# Tuning an antibody Fv against sirohydrochlorin cobaltochelatase

The target is sirohydrochlorin cobaltochelatase from an unclassified Candidatus Omnitrophota organism, possibly just one domain of it. The site spans two helical stretches rich in charged residues, plus a strand and nearby loops.

Target sequence: MKRAVVLIGHGSHLTKADDAIGRVVYSLRKKEPDTVVEIAFLEIRSPNIPESIELVLSQGAEEVVLVPYFVQTGRHVVEDVPKIVSEAQAKHPGEKIRLAEYLGFDERIVSVVYDRIRKARER

Starting Fv: VH: EVQLVESGGGLVQPGGSLRLSCAASGFKLKNALMHWVRQAPGKGLEWVGWIITKSGSTDYADSVKGRFTISADTSKNTAYLQMNSLRAEDTAVYYCARQQFNIFYWGQGTLVTVSS VL: DIQMTQSPSSLSASVGDRVTITCRASQDIYGMLAWYQQKPGKAPKLLIYSDDRLHSGVPSRFSGSGSGTDFTLTISSLQPEDFATYYCQQEDSRRYTFGQGTKVEIK

Predicted starting complex, target first:
Amino acid sequence: MKRAVVLIGHGSHLTKADDAIGRVVYSLRKKEPDTVVEIAFLEIRSPNIPESIELVLSQGAEEVVLVPYFVQTGRHVVEDVPKIVSEAQAKHPGEKIRLAEYLGFDERIVSVVYDRIRKARER
Amino acid sequence: EVQLVESGGGLVQPGGSLRLSCAASGFKLKNALMHWVRQAPGKGLEWVGWIITKSGSTDYADSVKGRFTISADTSKNTAYLQMNSLRAEDTAVYYCARQQFNIFYWGQGTLVTVSS
Amino acid sequence: DIQMTQSPSSLSASVGDRVTITCRASQDIYGMLAWYQQKPGKAPKLLIYSDDRLHSGVPSRFSGSGSGTDFTLTISSLQPEDFATYYCQQEDSRRYTFGQGTKVEIK
Repeated sequence: MKRAVVLIGHGSHLTKADDAIGRVVYSLRKKEPDTVVEIAFLEIRSPNIPESIELVLSQGAEEVVLVPYFVQTGRHVVEDVPKIVSEAQAKHPGEKIRLAEYLGFDERIVSVVYDRIRKARER
Repeated sequence: EVQLVESGGGLVQPGGSLRLSCAASGFKLKNALMHWVRQAPGKGLEWVGWIITKSGSTDYADSVKGRFTISADTSKNTAYLQMNSLRAEDTAVYYCARQQFNIFYWGQGTLVTVSS
Repeated sequence: DIQMTQSPSSLSASVGDRVTITCRASQDIYGMLAWYQQKPGKAPKLLIYSDDRLHSGVPSRFSGSGSGTDFTLTISSLQPEDFATYYCQQEDSRRYTFGQGTKVEIK
């Protein structure tokens, strides 16, 4: 099955604002060489979510999974992203377009926090 | 077998117009990502633009925006490049290509010469 | 747009030599880098995609590597059929761009 994954970032005028999500995309691409992995943005930068879905479908994707790259809930998680994805699904009624849960909480995030605390204490 | 055959190239005067065709076989253009890429004699490759054939969405390189138009006729399984206001620097071999994920499938190219 | 700069613009090498061509992107392209070979009068031929993935049917003497903005195509043991011009291409943005090319000449 030809699959695509679209990570959703906020978007920013600052070019370095997307460095973390870009590093995640790079790692996913290396681990999943037969999956297209892209970034879409809610605001400011392109591609936006509808454009990204059109592009991966036109390249032959049979499934598109969108992952909101947010650790905290808010308007983007609750309202904006679900609405945009629902509207995109309506434009592509026979296509497999799935919205995953946002990153939110995972025990692995607690481990990252401890690592940051530890390093700060060491200097 | 996926094949792309470009046609319509030739000699045209500056300011003139020309339409290139890209006939596809081995797949349907119903929903495809199609590119035009050109190469001036002795020079490198330059992306011209793309079309998503299902929606008609396009994008173009700045060097051709406003002068070139990409279209597709899915009933004829053919993509087109309409070139207007041609300049000497548009002289090139023009390739069409289909993008499937990370892979481009190229045609053989057609030569466009813009000269007085 | 993302600018791709290749180095060198040309090189001469002998059969059996290890050849290295570099490509630099004006910004991080997150591994979306392809390498193409083109012989005179022919369309480009894909060698490497996703910076280090060998396309089907391409000899294993070709390899790619890279990090951040810097990418390398290596031919481990140059063969007579490898005389060609090589191009890098970024596929990260929707406005695709190519390097200017590297001509490899056999001594």

HC and LC mark the binder's heavy and light chains, each numbered sequentially, and residues without a chain label are the target's. All structures and binding outcomes here are computed, and none has been measured.

At the start, the HC gathers around E54, L55, S58 and Q59, while the LC mainly covers R29 and K30.

## Trial 1: HC S55N and HC F101W

Together, HC S55N and HC F101W are predicted to make the binder far less sticky. In the reference (the best design so far), HC S55 hydrogen-bonds to E54 and HC F101 nestles among K2, R3, V36 and Q59 through A61. Tryptophan may be too bulky there, but the variant cannot be placed reliably and either edit could be responsible.

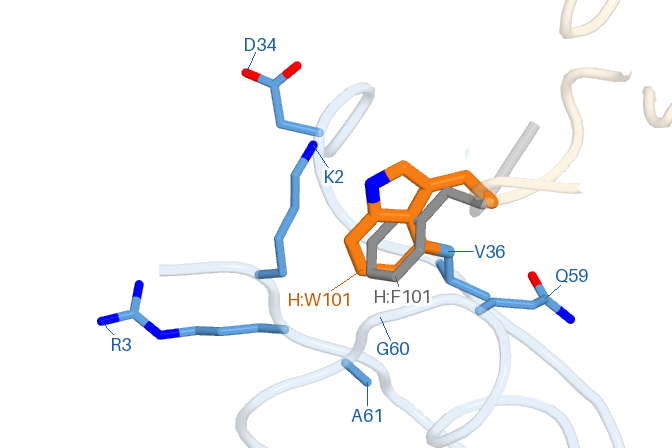
HC F101W, old side chain gray and new orange, with target residues including K2, V36 and Q59 in blue. Dashes in these pictures mark polar contacts in a single prediction; the description keeps to bonds found in a majority of the models.

## Trial 2: HC S57R and LC E91S

A quick pass on HC S57R with LC E91S: the pair seems to help predicted binding. Arginine replaces serine's hydrogen bond to E54 with a salt bridge, and also lies against E51 and hydrogen-bonds to its backbone. HC W50 loses its contact with L55.

A long, positive side chain plausibly suits this acidic patch. LC position 91 has no stable target contact before or after, though it could contribute indirectly. Both edits carry forward.

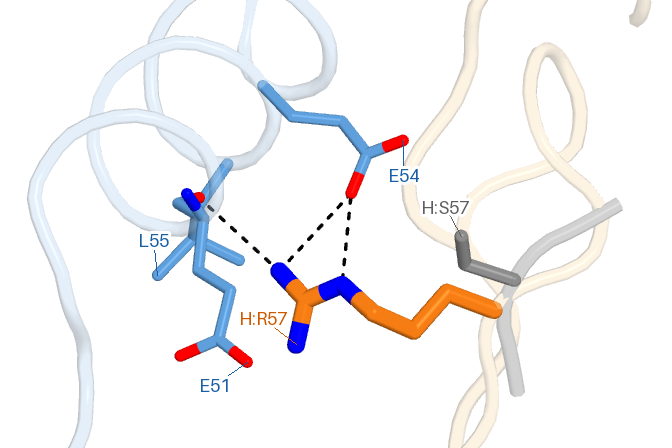
HC S57R beside E51, E54 and L55.

## Trial 3: LC Y30D and LC D52R

With LC Y30D and LC D52R, modelled binding deteriorates sharply versus the reference. LC Y30 normally rests on G22 and Y26, and LC D52 pairs with K30. No dependable pose emerges, but putting a positive charge opposite K30 is a reasonable suspect.

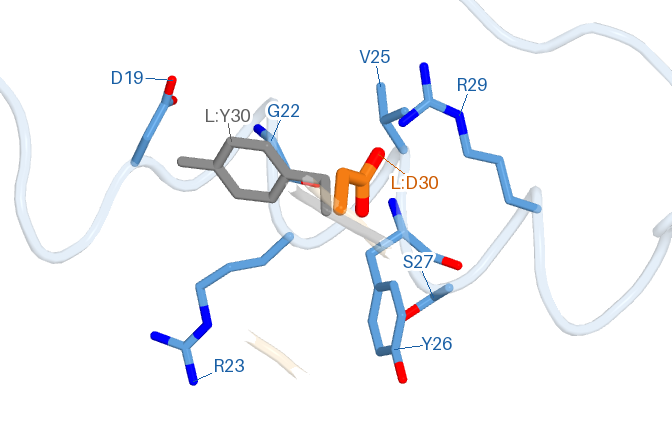
LC Y30D overlaid on the reference pose, near G22, Y26 and R29.

## Trial 4: HC N31V, LC Y30Q and LC G31E

Set against the reference, the variant with HC N31V, LC Y30Q and LC G31E is predicted to be far inferior. Beforehand, HC N31 contacts S58, LC Y30 covers G22 and Y26, and LC G31 grazes Y26. Glutamate might crowd that helix, although the new arrangement is too uncertain to tell.

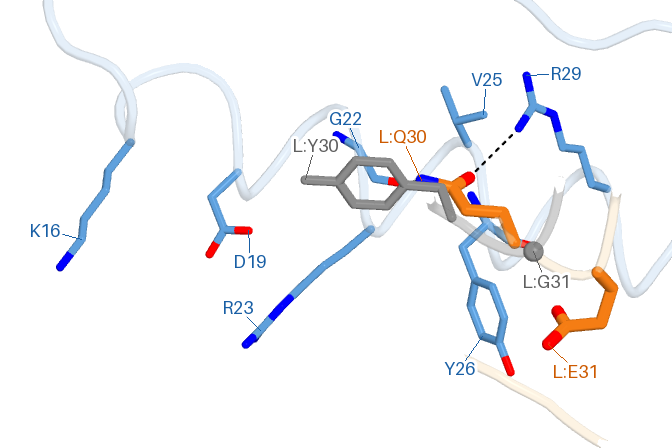
LC Y30Q and LC G31E near G22, R23 and Y26.

## Trial 5: HC R57D and LC Y30S

The binder bearing HC R57D and LC Y30S is expected to stick much worse than the reference. An acid replaces the arginine facing E51 and E54, and the ring over G22 and Y26 disappears. Charge repulsion is plausible, but there is no trustworthy pose to confirm it.

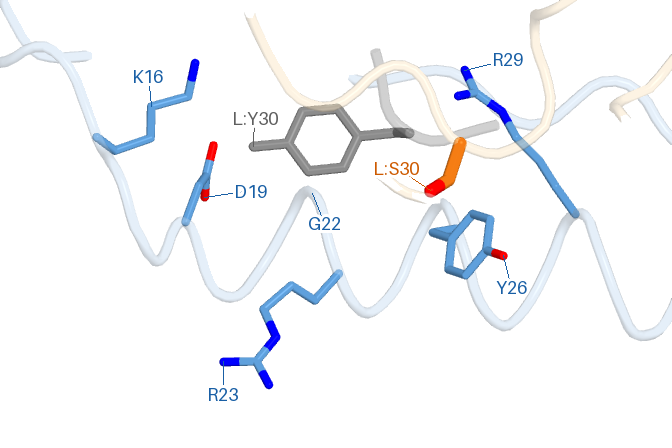
LC Y30S superimposed on the reference pose, beside G22 and Y26.

## Trial 6: HC N31D and HC A32L

For HC N31D with HC A32L, the computed result is a large loss of binding. Both original residues sit by S58, the alanine only just reaching it. Added charge or bulk could disturb this close approach, though the variant's placement is unresolved.

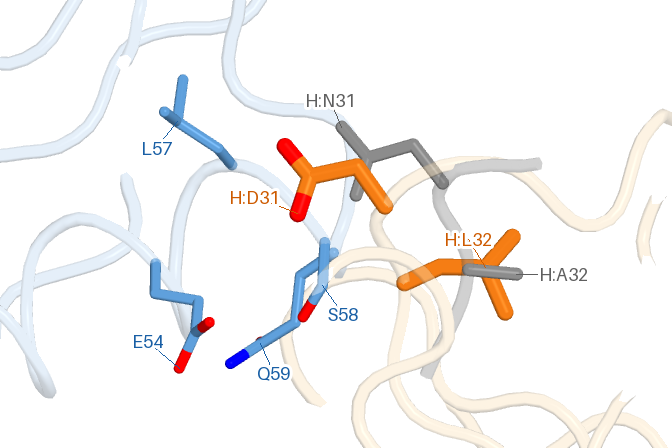
HC N31D and HC A32L laid onto the reference pose, near L57, S58 and Q59.

## Trial 7: HC L33G, LC Y30K and LC S50T

HC L33G, LC Y30K and LC S50T leave predicted stickiness about the same, so the reference stays. Glycine gives up leucine's packing on L55, S58 and Q59, lysine keeps G22 but loses Y26, and LC D51 lets go of K30.

The edited positions still use their backbones to hydrogen-bond with S58, R29 and K30, respectively. That may explain the tolerance, and it cautions against blaming the earlier losses on the missing tyrosine ring alone.

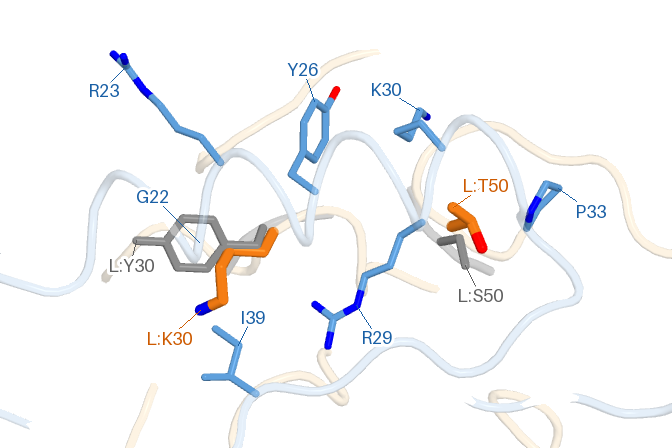
LC Y30K and LC S50T with G22, Y26, R29 and K30.

## Trial 8: HC L33P, LC Y30A and LC R53L

The short version for HC L33P, LC Y30A and LC R53L: they seem to hurt modelled binding badly. The replaced side chains contact L55, Y26 and P33, respectively, and no reliable pose shows what succeeds them. Unlike glycine, proline lacks a backbone NH, so it may break the hydrogen bond to S58.

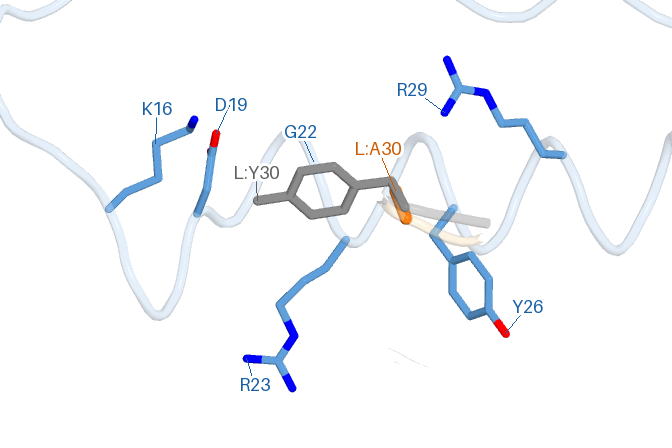
LC Y30A overlaid on the reference pose, by G22, Y26 and R29.

## Trial 9: LC D92Q and LC R94Y

With LC D92Q and LC R94Y, predicted binding improves over the reference. Glutamine holds R29 through a hydrogen bond instead of a salt bridge. Tyrosine trades the salt bridge that arginine now makes with E38 for hydrogen bonds to E38 and Q59, while lying against E38 and L55.

A ring with a polar tip may suit this partly greasy surface, though the edits are not tested separately. Elsewhere, HC W50 regains L55 and HC R57 forms a salt bridge with E51. Both edits are kept.

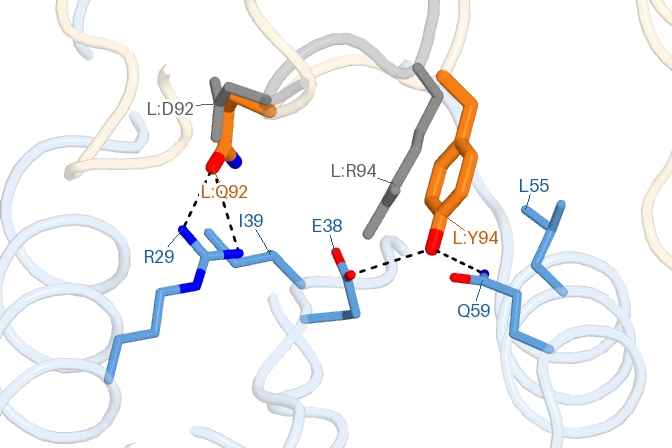
LC R94Y and LC D92Q with R29, E38, L55 and Q59.

## Trial 10: HC L33Y, HC F101Y and LC Y94L

Compared with the reference, the variant with HC L33Y, HC F101Y and LC Y94L has far inferior computed binding. The pose shifts: HC Y33 lacks the backbone bond to S58, HC Y101 no longer packs against Q59 through A61, and LC L94 merely brushes P47 and L55. Leucine cannot reproduce tyrosine's hydrogen bonds, which probably contributes.

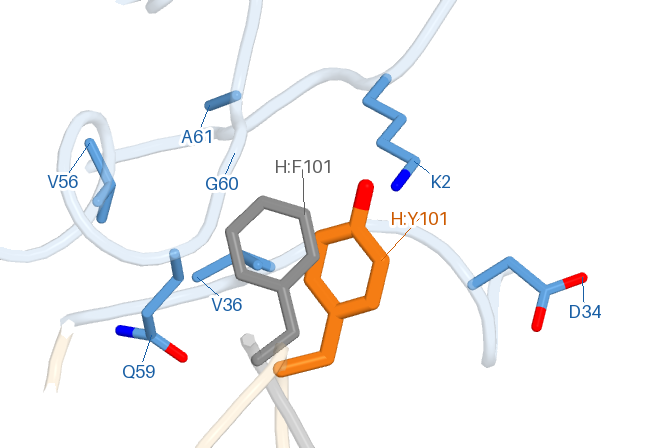
HC F101Y among K2, V36, Q59, G60 and A61.

## Trial 11: HC L33K and LC R53H

The binder carrying HC L33K and LC R53H is predicted to stick far worse than the reference. Lysine keeps the S58 backbone bond but leaves L55, and it hydrogen-bonds to Q59 while LC Y94 stops doing so. Histidine retains P33 but drops the bond to K30's backbone.

Since trial 7 tolerates losing the same L55 contact, lysine's charge, competition for Q59 or the histidine seem likelier causes.

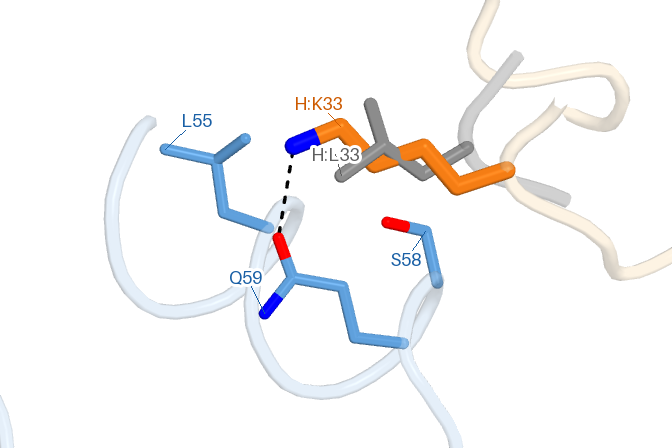
HC L33K next to L55, S58 and Q59.

## Trial 12: LC Y30F, LC Q92F and LC Y94R

For LC Y30F, LC Q92F and LC Y94R, the prediction is a large loss relative to the reference. LC F30 keeps G22 but loses R23 and Y26, and LC F92 abandons R29 to skim I39 and R45. LC R94 recovers the E38 salt bridge but lacks the Q59 bond. The missing hydrogen bonds may well matter, though no edit is isolated.

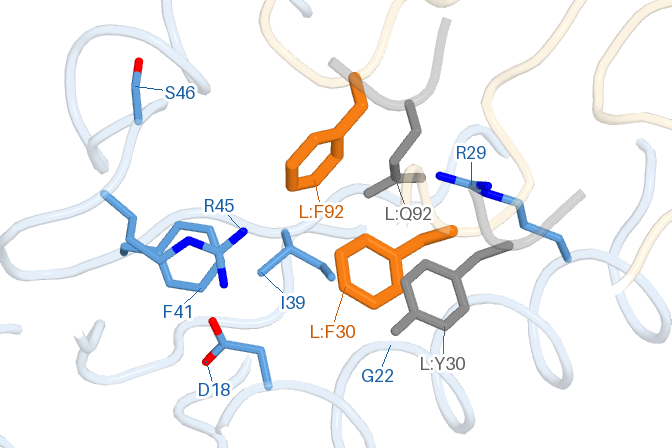
LC Y30F and LC Q92F with G22, R29, I39 and R45.

## Trial 13: HC F101N, LC M32R and LC Y96L

HC F101N, LC M32R and LC Y96L are predicted to render the binder stickier. Asparagine sheds much of phenylalanine's packing, but keeps V36 and the backbone bond to Q59 and adds hydrogen bonds to the backbones of P33 and T35. LC R32 lies against R29 as methionine does, and also forms a salt bridge with E38.

These polar gains may outweigh the like charge near R29. LC position 96 has no persistent target contact either way. All three edits join the reference.

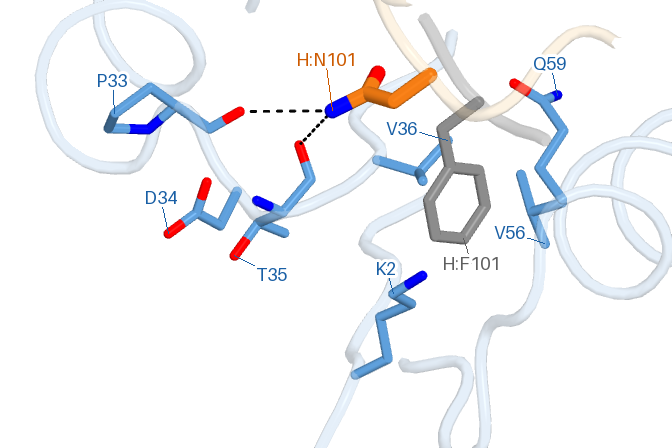
HC F101N with P33, T35, V36 and Q59.

## Trial 14: LC R32M and LC Y94R

With LC R32M and LC Y94R, computed binding deteriorates versus the reference. Packing on R29 and L55 survives at these positions, but both lose E38, and tyrosine's Q59 bond goes too. HC L33 and HC W50 also come off L55. This suggests that the pairing around E38 helps seat both chains.

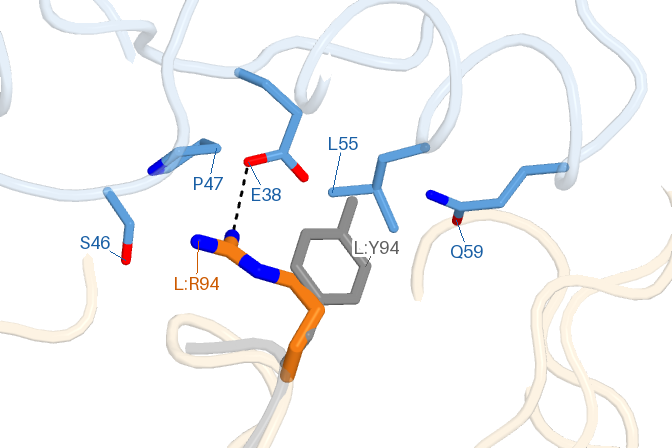
LC Y94R near E38, L55 and Q59.

## Trial 15: HC R57S, HC N101F and LC Q92F

Set against the reference, the variant with HC R57S, HC N101F and LC Q92F shows far inferior predicted binding. Serine reduces the E54 salt bridge to a hydrogen bond. HC F101 exchanges the P33 and T35 bonds for wider packing, and LC F92 leaves R29 for F41 and P47. The added hydrophobic contact apparently cannot replace the polar links.

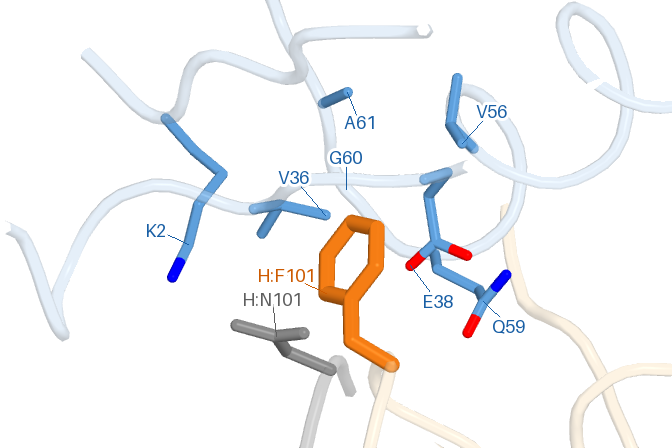
HC N101F among K2, V36, V56 and Q59.

## The resulting design

The best design comes from trial 13 and is predicted to bind far better than the start, with a confidently modelled interface. It carries HC S57R, HC F101N, LC M32R, LC E91S, LC D92Q, LC R94Y and LC Y96L.

Final Fv: VH: EVQLVESGGGLVQPGGSLRLSCAASGFKLKNALMHWVRQAPGKGLEWVGWIITKSGRTDYADSVKGRFTISADTSKNTAYLQMNSLRAEDTAVYYCARQQNNIFYWGQGTLVTVSS VL: DIQMTQSPSSLSASVGDRVTITCRASQDIYGRLAWYQQKPGKAPKLLIYSDDRLHSGVPSRFSGSGSGTDFTLTISSLQPEDFATYYCQQSQSYRLTFGQGTKVEIK

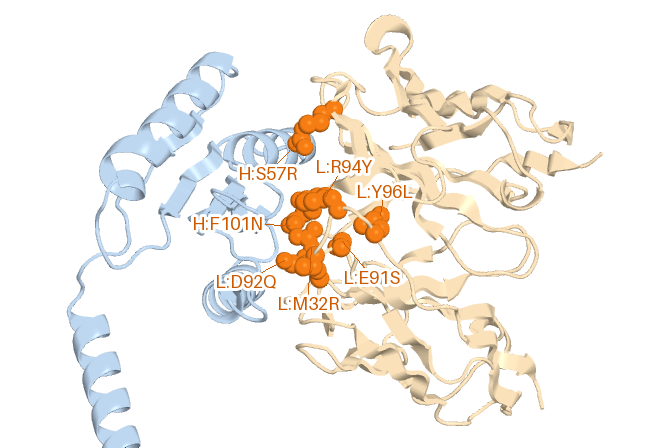
The final complex, target pale blue and binder pale orange, with side chains changed from the start as orange spheres.

## What this target wants

Every trial combines edits, so individual preferences are inferences. The predictions favor matched charges: HC R57 by E51 and E54, LC R32 reaching E38, and LC D51 and LC D52 facing K30. They also favor neutral hydrogen-bonding side chains: LC Y94 linking E38 and Q59, LC Q92 on R29, and HC N101 on the backbone of P33 and T35.

HC L33, HC W50 and HC I52 supply hydrophobic cover for L55. At HC position 33 and LC position 30, however, backbone hydrogen bonds may count for more than the original side chains.

The predictions disfavor combinations that reverse the charge at HC position 57 or LC position 52, put phenylalanine at LC position 92, replace LC Y94 with leucine or arginine, or put proline, tyrosine or lysine at HC position 33.